# Fitting a nanobody to a Streptomyces clostridial hydrophobic W protein

An exposed stretch of β-strands poses an awkward chemical problem: a binder has to cover nonpolar side chains while leaving nearby backbone groups and charges with partners, whether protein or water. Here the target was a clostridial hydrophobic W protein from Streptomyces, possibly a single domain of it, and the binder was a nanobody. All structures and changes in binding came from computer prediction, with nothing measured at the bench.

Target sequence: MYKRASLVGAAALTAVAFTAPVAQAAEPAQTGTTAITRAMPDGELQADGSTRYGQGVSLAEAIKAERARLGKSTAAARSVCYRAHVAGLGWQAVVCNGGTAGTEGQSRAMEALEVAVGGAGEFCVNAHLRNIGWQAEAYCANDGGTVRVGTVGQARPMEAVMIGVSSGAVKGRAHVQNIGWLAPQDDAVITLGTTAQTRNLEAVRIWL

Starting nanobody: EVQLVESGGGLVQAGGSLRLSCVASGITLEKHYIAWYRQPPGNERDWVATIFMRLIRYADSVKGRFTVSRDNAKNTLYLQMNSLEPEDTATYYCWDKQSNIWGQGTLVTVSS

Modelled complex:
């Protein structure tokens, strides 16, 4: 009696109402050296179409640079950039368009995720957190805006992330504790990770 | 335990309107990806509309005639159906993607 509902393993869900603040601050722990000659962030394009940005490049800078880079080619102008806050490591550098955020094979939970989307309209993100469930408020932004889900400084693992876009599809994969990489998802709204299994979300790849 | 209960179906003449409700328990609809589907007599279930937070999408066949809304205080999703046509005759269901739970359905019959 259902179409498109062929996913396996979802358990019953309980959600808790939480509101997280928007916007994120500048990176801490810089040496204090400023290189003004590096005003243009430079993403390193990989063979699979993903990009990586250097440490210290903000999510807002990366999505803007990624949009500008794509506007110089015949490729689609759609892009997604994100970075993970990882247990024991803090915030990682920004990756885009299929790059891996988080870690593999280190038994480290993702605790928070920041996301920016360009060329896909409005987008929304929610997170399923250990002992809380889905957060109370969905985080949405207009095209080119940024969203943070999860928590920082609370030693609270994320278990899953849901991401939706208003135009087209979003795609992704999750690396999950004691399972590894799950099958890719491709839909208007996707779920990366598991719920009700007490399994850490360890890494994600997201592309459009 | 997640439950979705549809109501508001009935018999209506072509050109008329109906509002369907989907009342949820065991989940907070605002945090979930919820869809309306319909199953015409003798046919497979067709997608009608989805809502995920502020993101709403409609099937082409219903755009401009159907509107989804959500009352968070009542944990209820609505489908306002206007300018109904005989082809809209179906059992209407709501579905929660995260729990993979369907409601029991509510029958809408549009007479010519």
């Amino acid at each position: 009696m259902y179409k498109r509902a062929s996913l396996v393993g979802a358990a019953a869900l309980t959600a808790v109402a939480f509101t997280a603040p928007v916007a994120q601050a500048a990176e801490p722990a810089q040496t204090g050296t400023t290189a003004i000659t590096r005003a243009m962030p430079d993403g390193e394009l990989q063979a699979d179409g993903s990009t990586r940005y250097g440490q210290g490049v903000s999510l807002a800078e990366a999505i803007k640079a990624e949009r500008a880079r794509l506007g110089k080619s015949t490729a689609a102008a759609r892009s997604v950039c994100y970075r993970a806050h990882v247990a024991g490591l803090g915030w990682q550098a920004v990756v885009c368009n299929g790059g891996t955020a988080g870690t593999e094979g280190q038994s480290r939970a993702m605790e928070a995720l920041e996301v920016a989307v360009g060329g896909a309209g409005e987008f929304c993100v929610n997170a399923h957190l250990r002992n809380i469930g889905w957060q109370a408020e969905a985080y949405c932004a207009n095209d080119g805006g940024t969203v943070r889900v999860g928590t920082v400084g609370q030693a609270r693992p994320m278990e899953a992330v849901m991401i939706g876009v208003s135009s087209g599809a979003v795609k992704g994969r999750a690396h999950v504790q004691n399972i590894g990489w799950l099958a890719p998802q491709d839909d208007a709204v996707i779920t990366l990770g598991t719920t009700a299994q007490t399994r850490n979300l360890e890494a994600v790849r997201i592309w459009l | 335990e997640v439950q979705l209960v549809e109501s508001g179906g009935g018999l209506v003449q072509a050109g008329g309107s109906l509002r369907l409700s989907c009342v949820a328990s065991g989940i907070t609809l605002e945090k979930h990806y919820i869809a309306w589907y319909r199953q015409p007599p003798g046919n497979e279930r067709d997608w009608v509309a989805t809502i995920f937070m502020r993101l709403i999408r409609y099937a082409d066949s219903v755009k401009g005639r159907f509107t989804v809304s959500r009352d968070n205080a009542k944990n209820t999703l609505y489908l306002q159906m206007n300018s109904l046509e005989p082809e809209d005759t179906a059992t209407y269901y709501c579905w929660d993607k995260q729990s993979n739970i369907w409601g029991q359905g509510t029958l809408v019959t549009v007479s010519s």

Numbering runs sequentially along each chain rather than following an antibody scheme. Each candidate was made from the running best and compared with it.

## CDR1 and CDR2 against the target's strands

The first candidate put tryptophan in place of Tyr33 in CDR1 and lysine in place of Phe52 in CDR2. Both original rings lay against the target's Met162 and Val189, and Phe52 also touched its Cys124 and Gly164. Predicted binding was far weaker, and no reliable complex emerged. Burying a charge on this nonpolar patch could be costly, though the two mutations could not be separated.

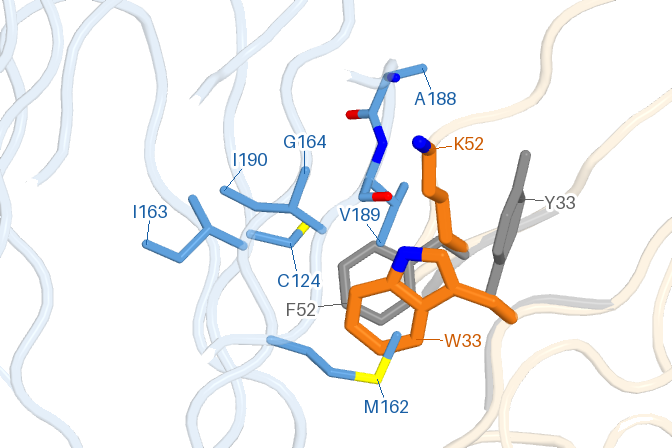
Tryptophan in place of Tyr33 and lysine in place of Phe52, overlaid on the earlier pose near the target's Cys124, Met162 and Val189, with old side chains gray, new ones orange and target residues blue. Here and below, any dashes link polar atoms that lie close in one sampled model; some don't hold up in repeat predictions, and the text doesn't count them.

Tryptophan in place of Tyr33 was next paired with asparagine in place of Gly26, a CDR1 residue with no persistent target contact. This candidate ranked worse. Trp33 kept the target's Met162 and Val189 and reached Asp187, but the binder shifted and its Lys31 lost the target's Gln135. The larger ring may have fitted poorly, although Asn26, still out of contact, could have contributed.

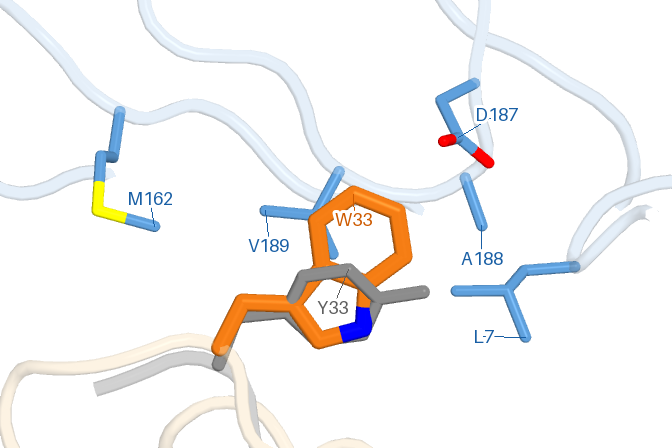
Tryptophan in place of Tyr33, with the target's Met162, Asp187 and Val189.

Proline in place of Leu55 altered a CDR2 residue that touched two target segments, Glu122 to Cys124 and Gly164 to Ser166. The mutation was expected to reduce affinity sharply, and the binder found no dependable placement. Proline lacks leucine's reach and constrains the backbone, and either could have mattered.

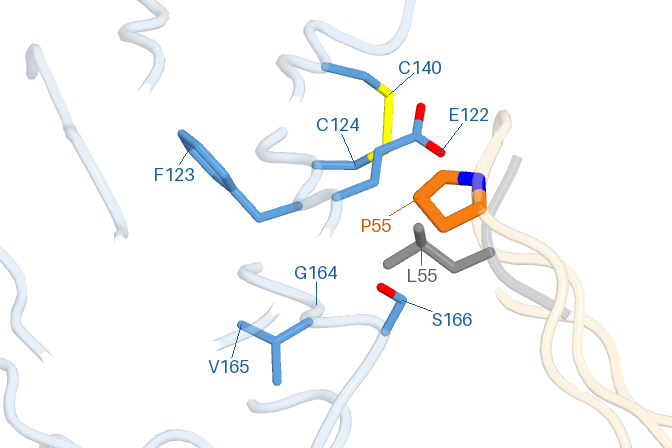
Proline in place of Leu55, near the target's Glu122, Cys124 and Val165.

Glycine in place of Phe52 removed the ring that covered the target's Cys124, Met162, Gly164 and Val189. Predicted binding was much weaker, with no trustworthy pose. As a lone mutation, it suggested that the interface depended on this side chain, probably for the nonpolar surface it buried.

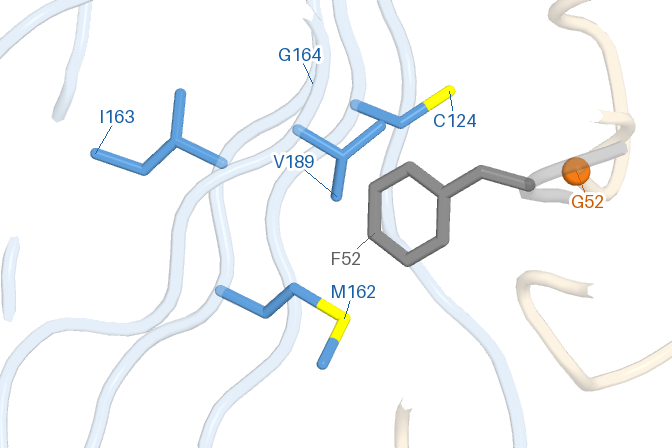
Glycine in place of Phe52, with the target's Cys124, Met162, Gly164 and Val189.

Another CDR2 candidate had tyrosine in place of Arg57, which hydrogen-bonded to the target's backbone at Val165 and Gly168 and touched Ser167 and Ala188. It was predicted to bind more tightly and became the running best. In an adjusted pose, Tyr57 kept the Val165 bond and lay against the target's Ala188 and Val189. Tyrosine likely suited this spot by combining a nonpolar ring with a hydrogen-bonding group.

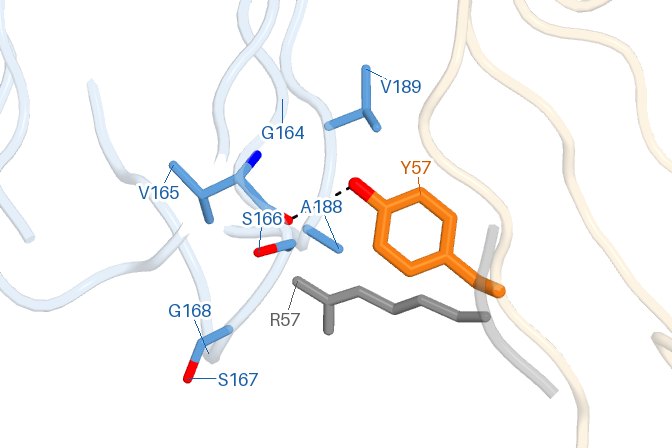
Tyrosine in place of Arg57, beside the target's Val165, Ala188 and Val189.

With Tyr57 carried forward, tyrosine in place of Leu55 was combined with glycine in place of Asn100. Leu55 sat against the target's Glu122, Cys124, Gly164 and Val165, while Asn100 in CDR3 had no lasting contact. The candidate ranked far worse and gave no convincing complex. A bulky ring may have crowded leucine's space, but a loosened CDR3 was also possible.

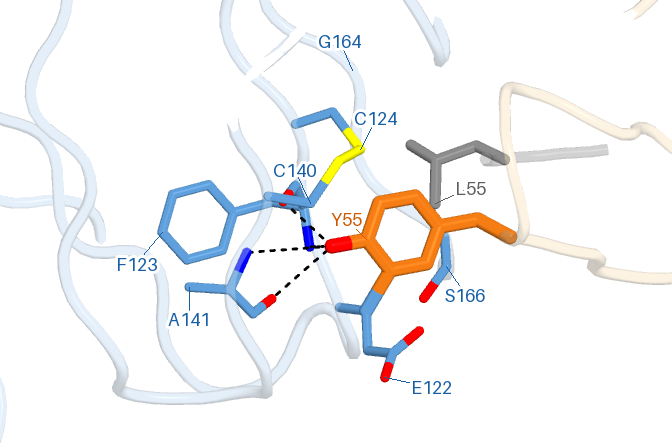
Tyrosine in place of Leu55, near the target's Glu122, Cys124 and Gly164.

Lysine in place of Tyr33 exchanged the ring on the target's Met162 and Val189 for a flexible, charged chain. A large loss of affinity was predicted. Lys33 still touched both, formed a salt bridge with the target's Asp187 and hydrogen-bonded to the Val189 backbone. Meanwhile the pose moved, and the binder's Lys31 traded a bond with the target's Asn126 for one with Ala136. The new polar contacts apparently could not make up for a well-fitted ring.

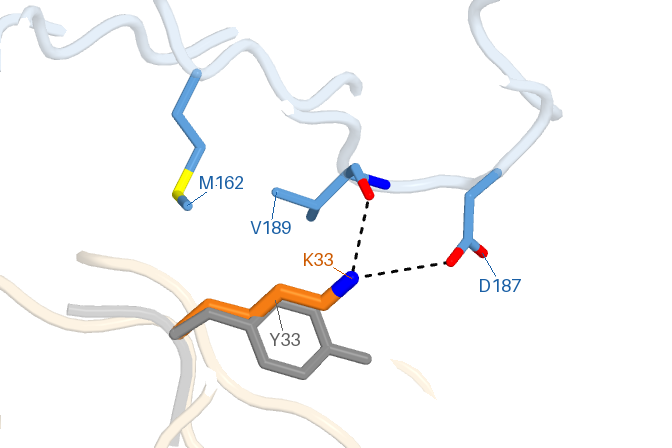
Lysine in place of Tyr33, with the target's Met162, Asp187 and Val189.

## Around the target's Glu122 and Met162

Isoleucine in place of Glu30 came together with asparagine in place of Arg54. Glu30 in CDR1 had no consistent target contact, whereas Arg54 in CDR2 formed a salt bridge with the target's Glu122 and touched Cys140. Predicted binding was essentially unchanged, and neither mutation was kept. The pose shifted, with Ile30 still unengaged and Asn54 hydrogen-bonding to Glu122 while touching Cys140. A neutral polar partner may have been enough for that carboxylate.

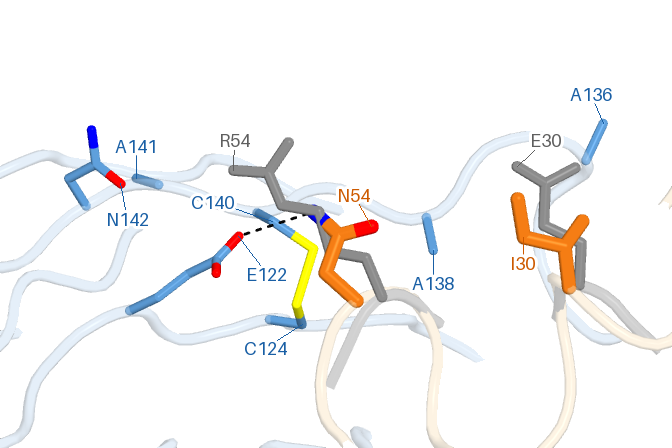
Asparagine in place of Arg54 and isoleucine in place of Glu30, with the target's Glu122, Ala138 and Cys140.

Tyrosine in place of Arg54 put an aromatic ring where the salt bridge to the target's Glu122 had been. This candidate was predicted to bind far more weakly. The binder moved, and Tyr54 touched only the target's Cys140. Given the asparagine result, losing Glu122 altogether seemed a likelier cause than losing the positive charge.

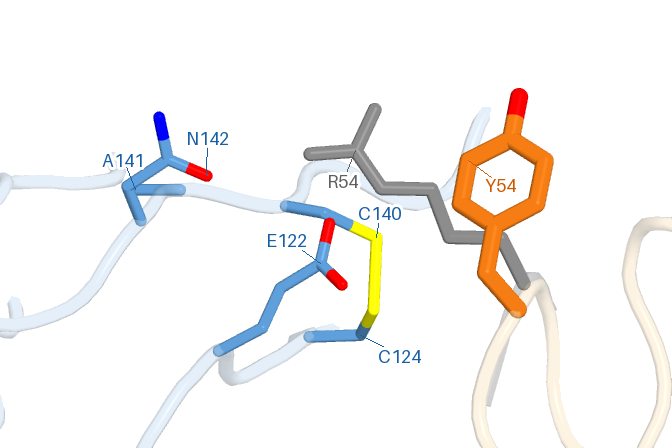
Tyrosine in place of Arg54, near the target's Glu122 and Cys140.

Glycine in place of Tyr33 stripped away the side chain resting on the target's Met162 and Val189. The candidate ranked worse. In the altered pose, Gly33 only grazed Met162, so lost packing was the likely cost. The penalty was smaller than with lysine, hinting that a charge here was more disruptive than a gap.

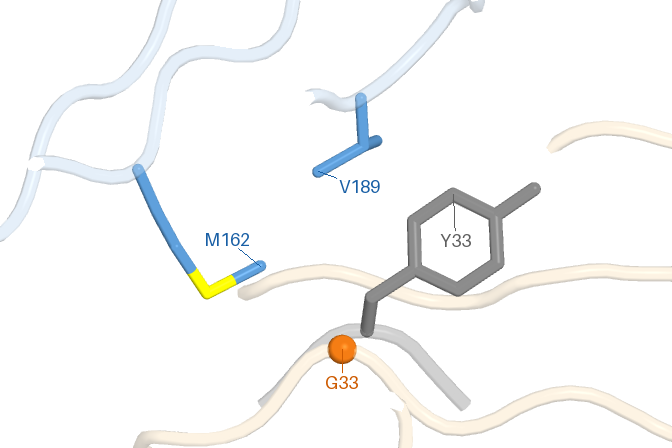
Glycine in place of Tyr33, with the target's Met162 and Val189.

## The target's Trp134 to Ala138 segment and the CDR2 contacts

One candidate carried asparagine in place of both Lys31 in CDR1 and Gln98 in CDR3. Lys31 touched the target's Ala136 and hydrogen-bonded to the Trp134 backbone, while its own backbone bonded to Asn126. Gln98 rested on the target's Trp134 and Met162. The pair was expected to enhance affinity greatly, and this became the running best.

As the binder resettled, Asn31 kept the Asn126 bond and engaged the target's backbone at Gln135 and Ala136. Asn98 retained glutamine's packing and added a hydrogen bond from its own backbone to Trp134. Shorter side chains may have let both loops sit more snugly, but neither mutation could be credited alone.

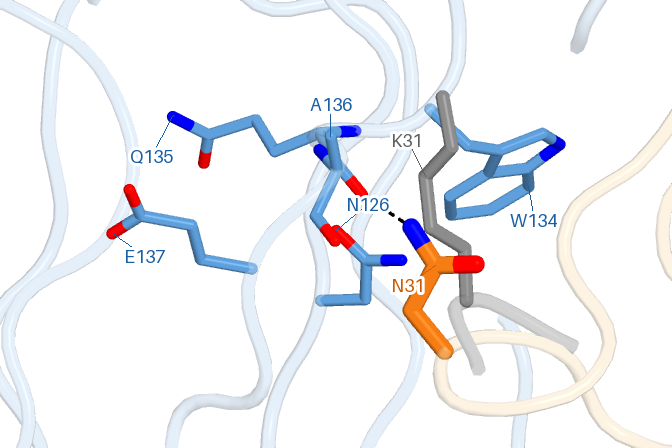
Asparagine in place of Lys31, beside the target's Asn126, Trp134, Gln135 and Ala136.

On that background, isoleucine in place of Leu55 moved the branch point of a side chain touching the target's Glu122, Cys124 and Gly164 to Ser166. Predicted binding was weaker. Ile55 picked up Phe123 but lost Gly164 and Val165, and the binder's Tyr33 lost the target's Met162. Since the two residues are isomers, shape probably mattered more than hydrophobicity.

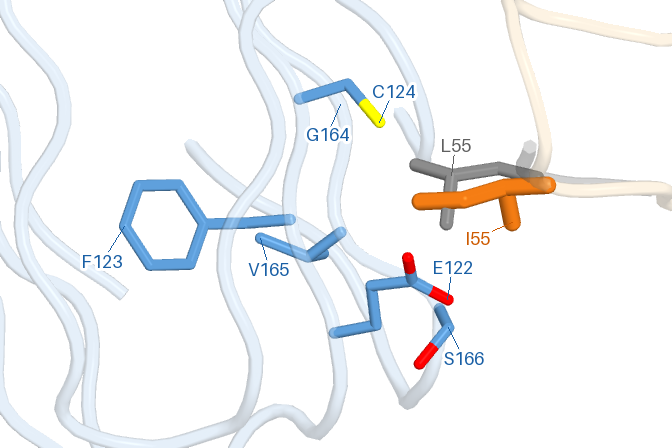
Isoleucine in place of Leu55, with the target's Phe123, Cys124, Gly164 and Val165.

Leucine in place of Phe52 was tried with threonine in place of Arg54. Phe52 then covered the target's Cys124, Met162 to Gly164 and Val189, and Arg54 still engaged Glu122 and Cys140. The candidate ranked much worse, with no credible pose. Leucine may have underfilled the patch, or threonine may have failed to engage Glu122.

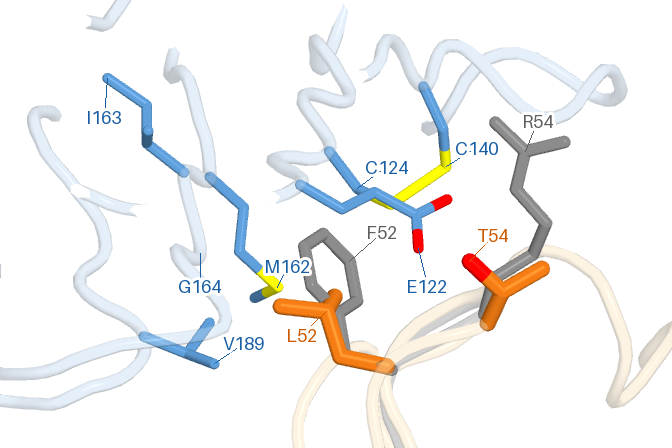
Leucine in place of Phe52 and threonine in place of Arg54, overlaid on the earlier pose near the target's Glu122, Cys124 and Met162.

Serine in place of Asn31 shortened the residue bonded to the target's Asn126, Gln135 and Ala136. Predicted binding was stronger, making this the running best. Ser31 lost the Ala136 hydrogen bond but kept the other two and packed against the target's Ala136 and Glu137. The binder's Glu30 also gained the target's Ala138, and its Phe52 reached Val125. The smaller side chain probably allowed a closer fit.

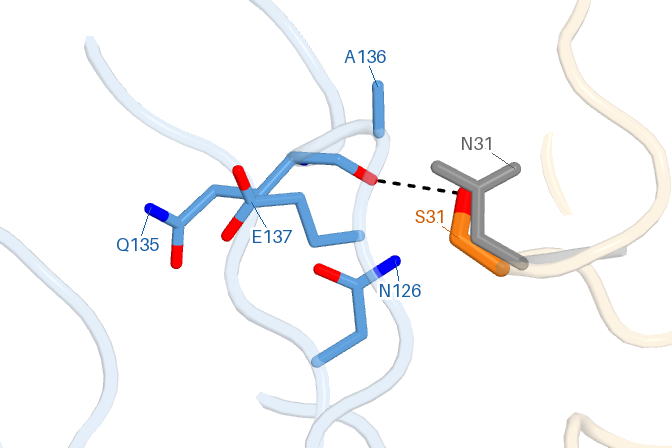
Serine in place of Asn31, with the target's Asn126, Gln135, Ala136 and Glu137.

Valine in place of Leu55 trimmed the side chain spanning the target's Glu122, Cys124 and Gly164 to Ser166. The binder was predicted to bind much more weakly. Val55 reached only Val165 and Ser166, and the recently gained contacts of the binder's Glu30 and Phe52 disappeared. Valine seemed too short to bridge the two strands.

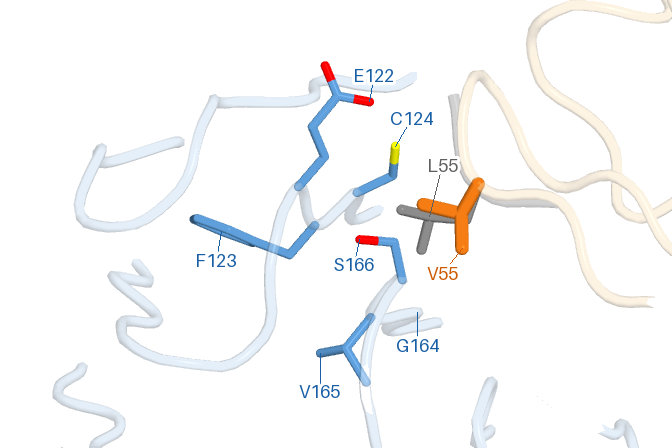
Valine in place of Leu55, with the earlier binder overlaid on the new pose near the target's Glu122, Cys124, Val165 and Ser166.

## What the target wants from a binder

The best design overall had serine in place of Lys31, tyrosine in place of Arg57 and asparagine in place of Gln98. It ranked far better than the start, with a confidently modelled interface.

Final nanobody: EVQLVESGGGLVQAGGSLRLSCVASGITLESHYIAWYRQPPGNERDWVATIFMRLIYYADSVKGRFTVSRDNAKNTLYLQMNSLEPEDTATYYCWDKNSNIWGQGTLVTVSS

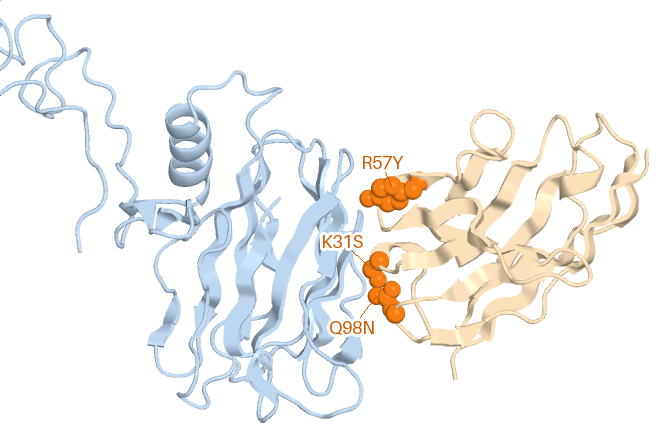
The whole final complex, with the target pale blue, the binder pale orange and side chains that differ from the start as orange spheres.

The predictions favored a closely fitted nonpolar center, with the binder's Phe52, Tyr33 and Leu55 covering the target's Cys124, Met162, Gly164 and Val189. The binder's Met53 also packed broadly there but was never varied. Around that center, they favored tyrosine at binder position 57 for packing plus a hydrogen bond to the target's backbone, and a polar partner for the target's Glu122 at 54, either arginine or possibly asparagine. Small polar residues suited the target's Trp134 to Glu137 segment: serine at binder position 31 and, with less certainty, asparagine at 98.

The predictions argued against removing the binder's rings at 33 or 52, placing lysine at 33 or tyrosine at 54, and replacing Leu55 even with a close relative. An extra salt bridge was no substitute for a side chain of the right shape.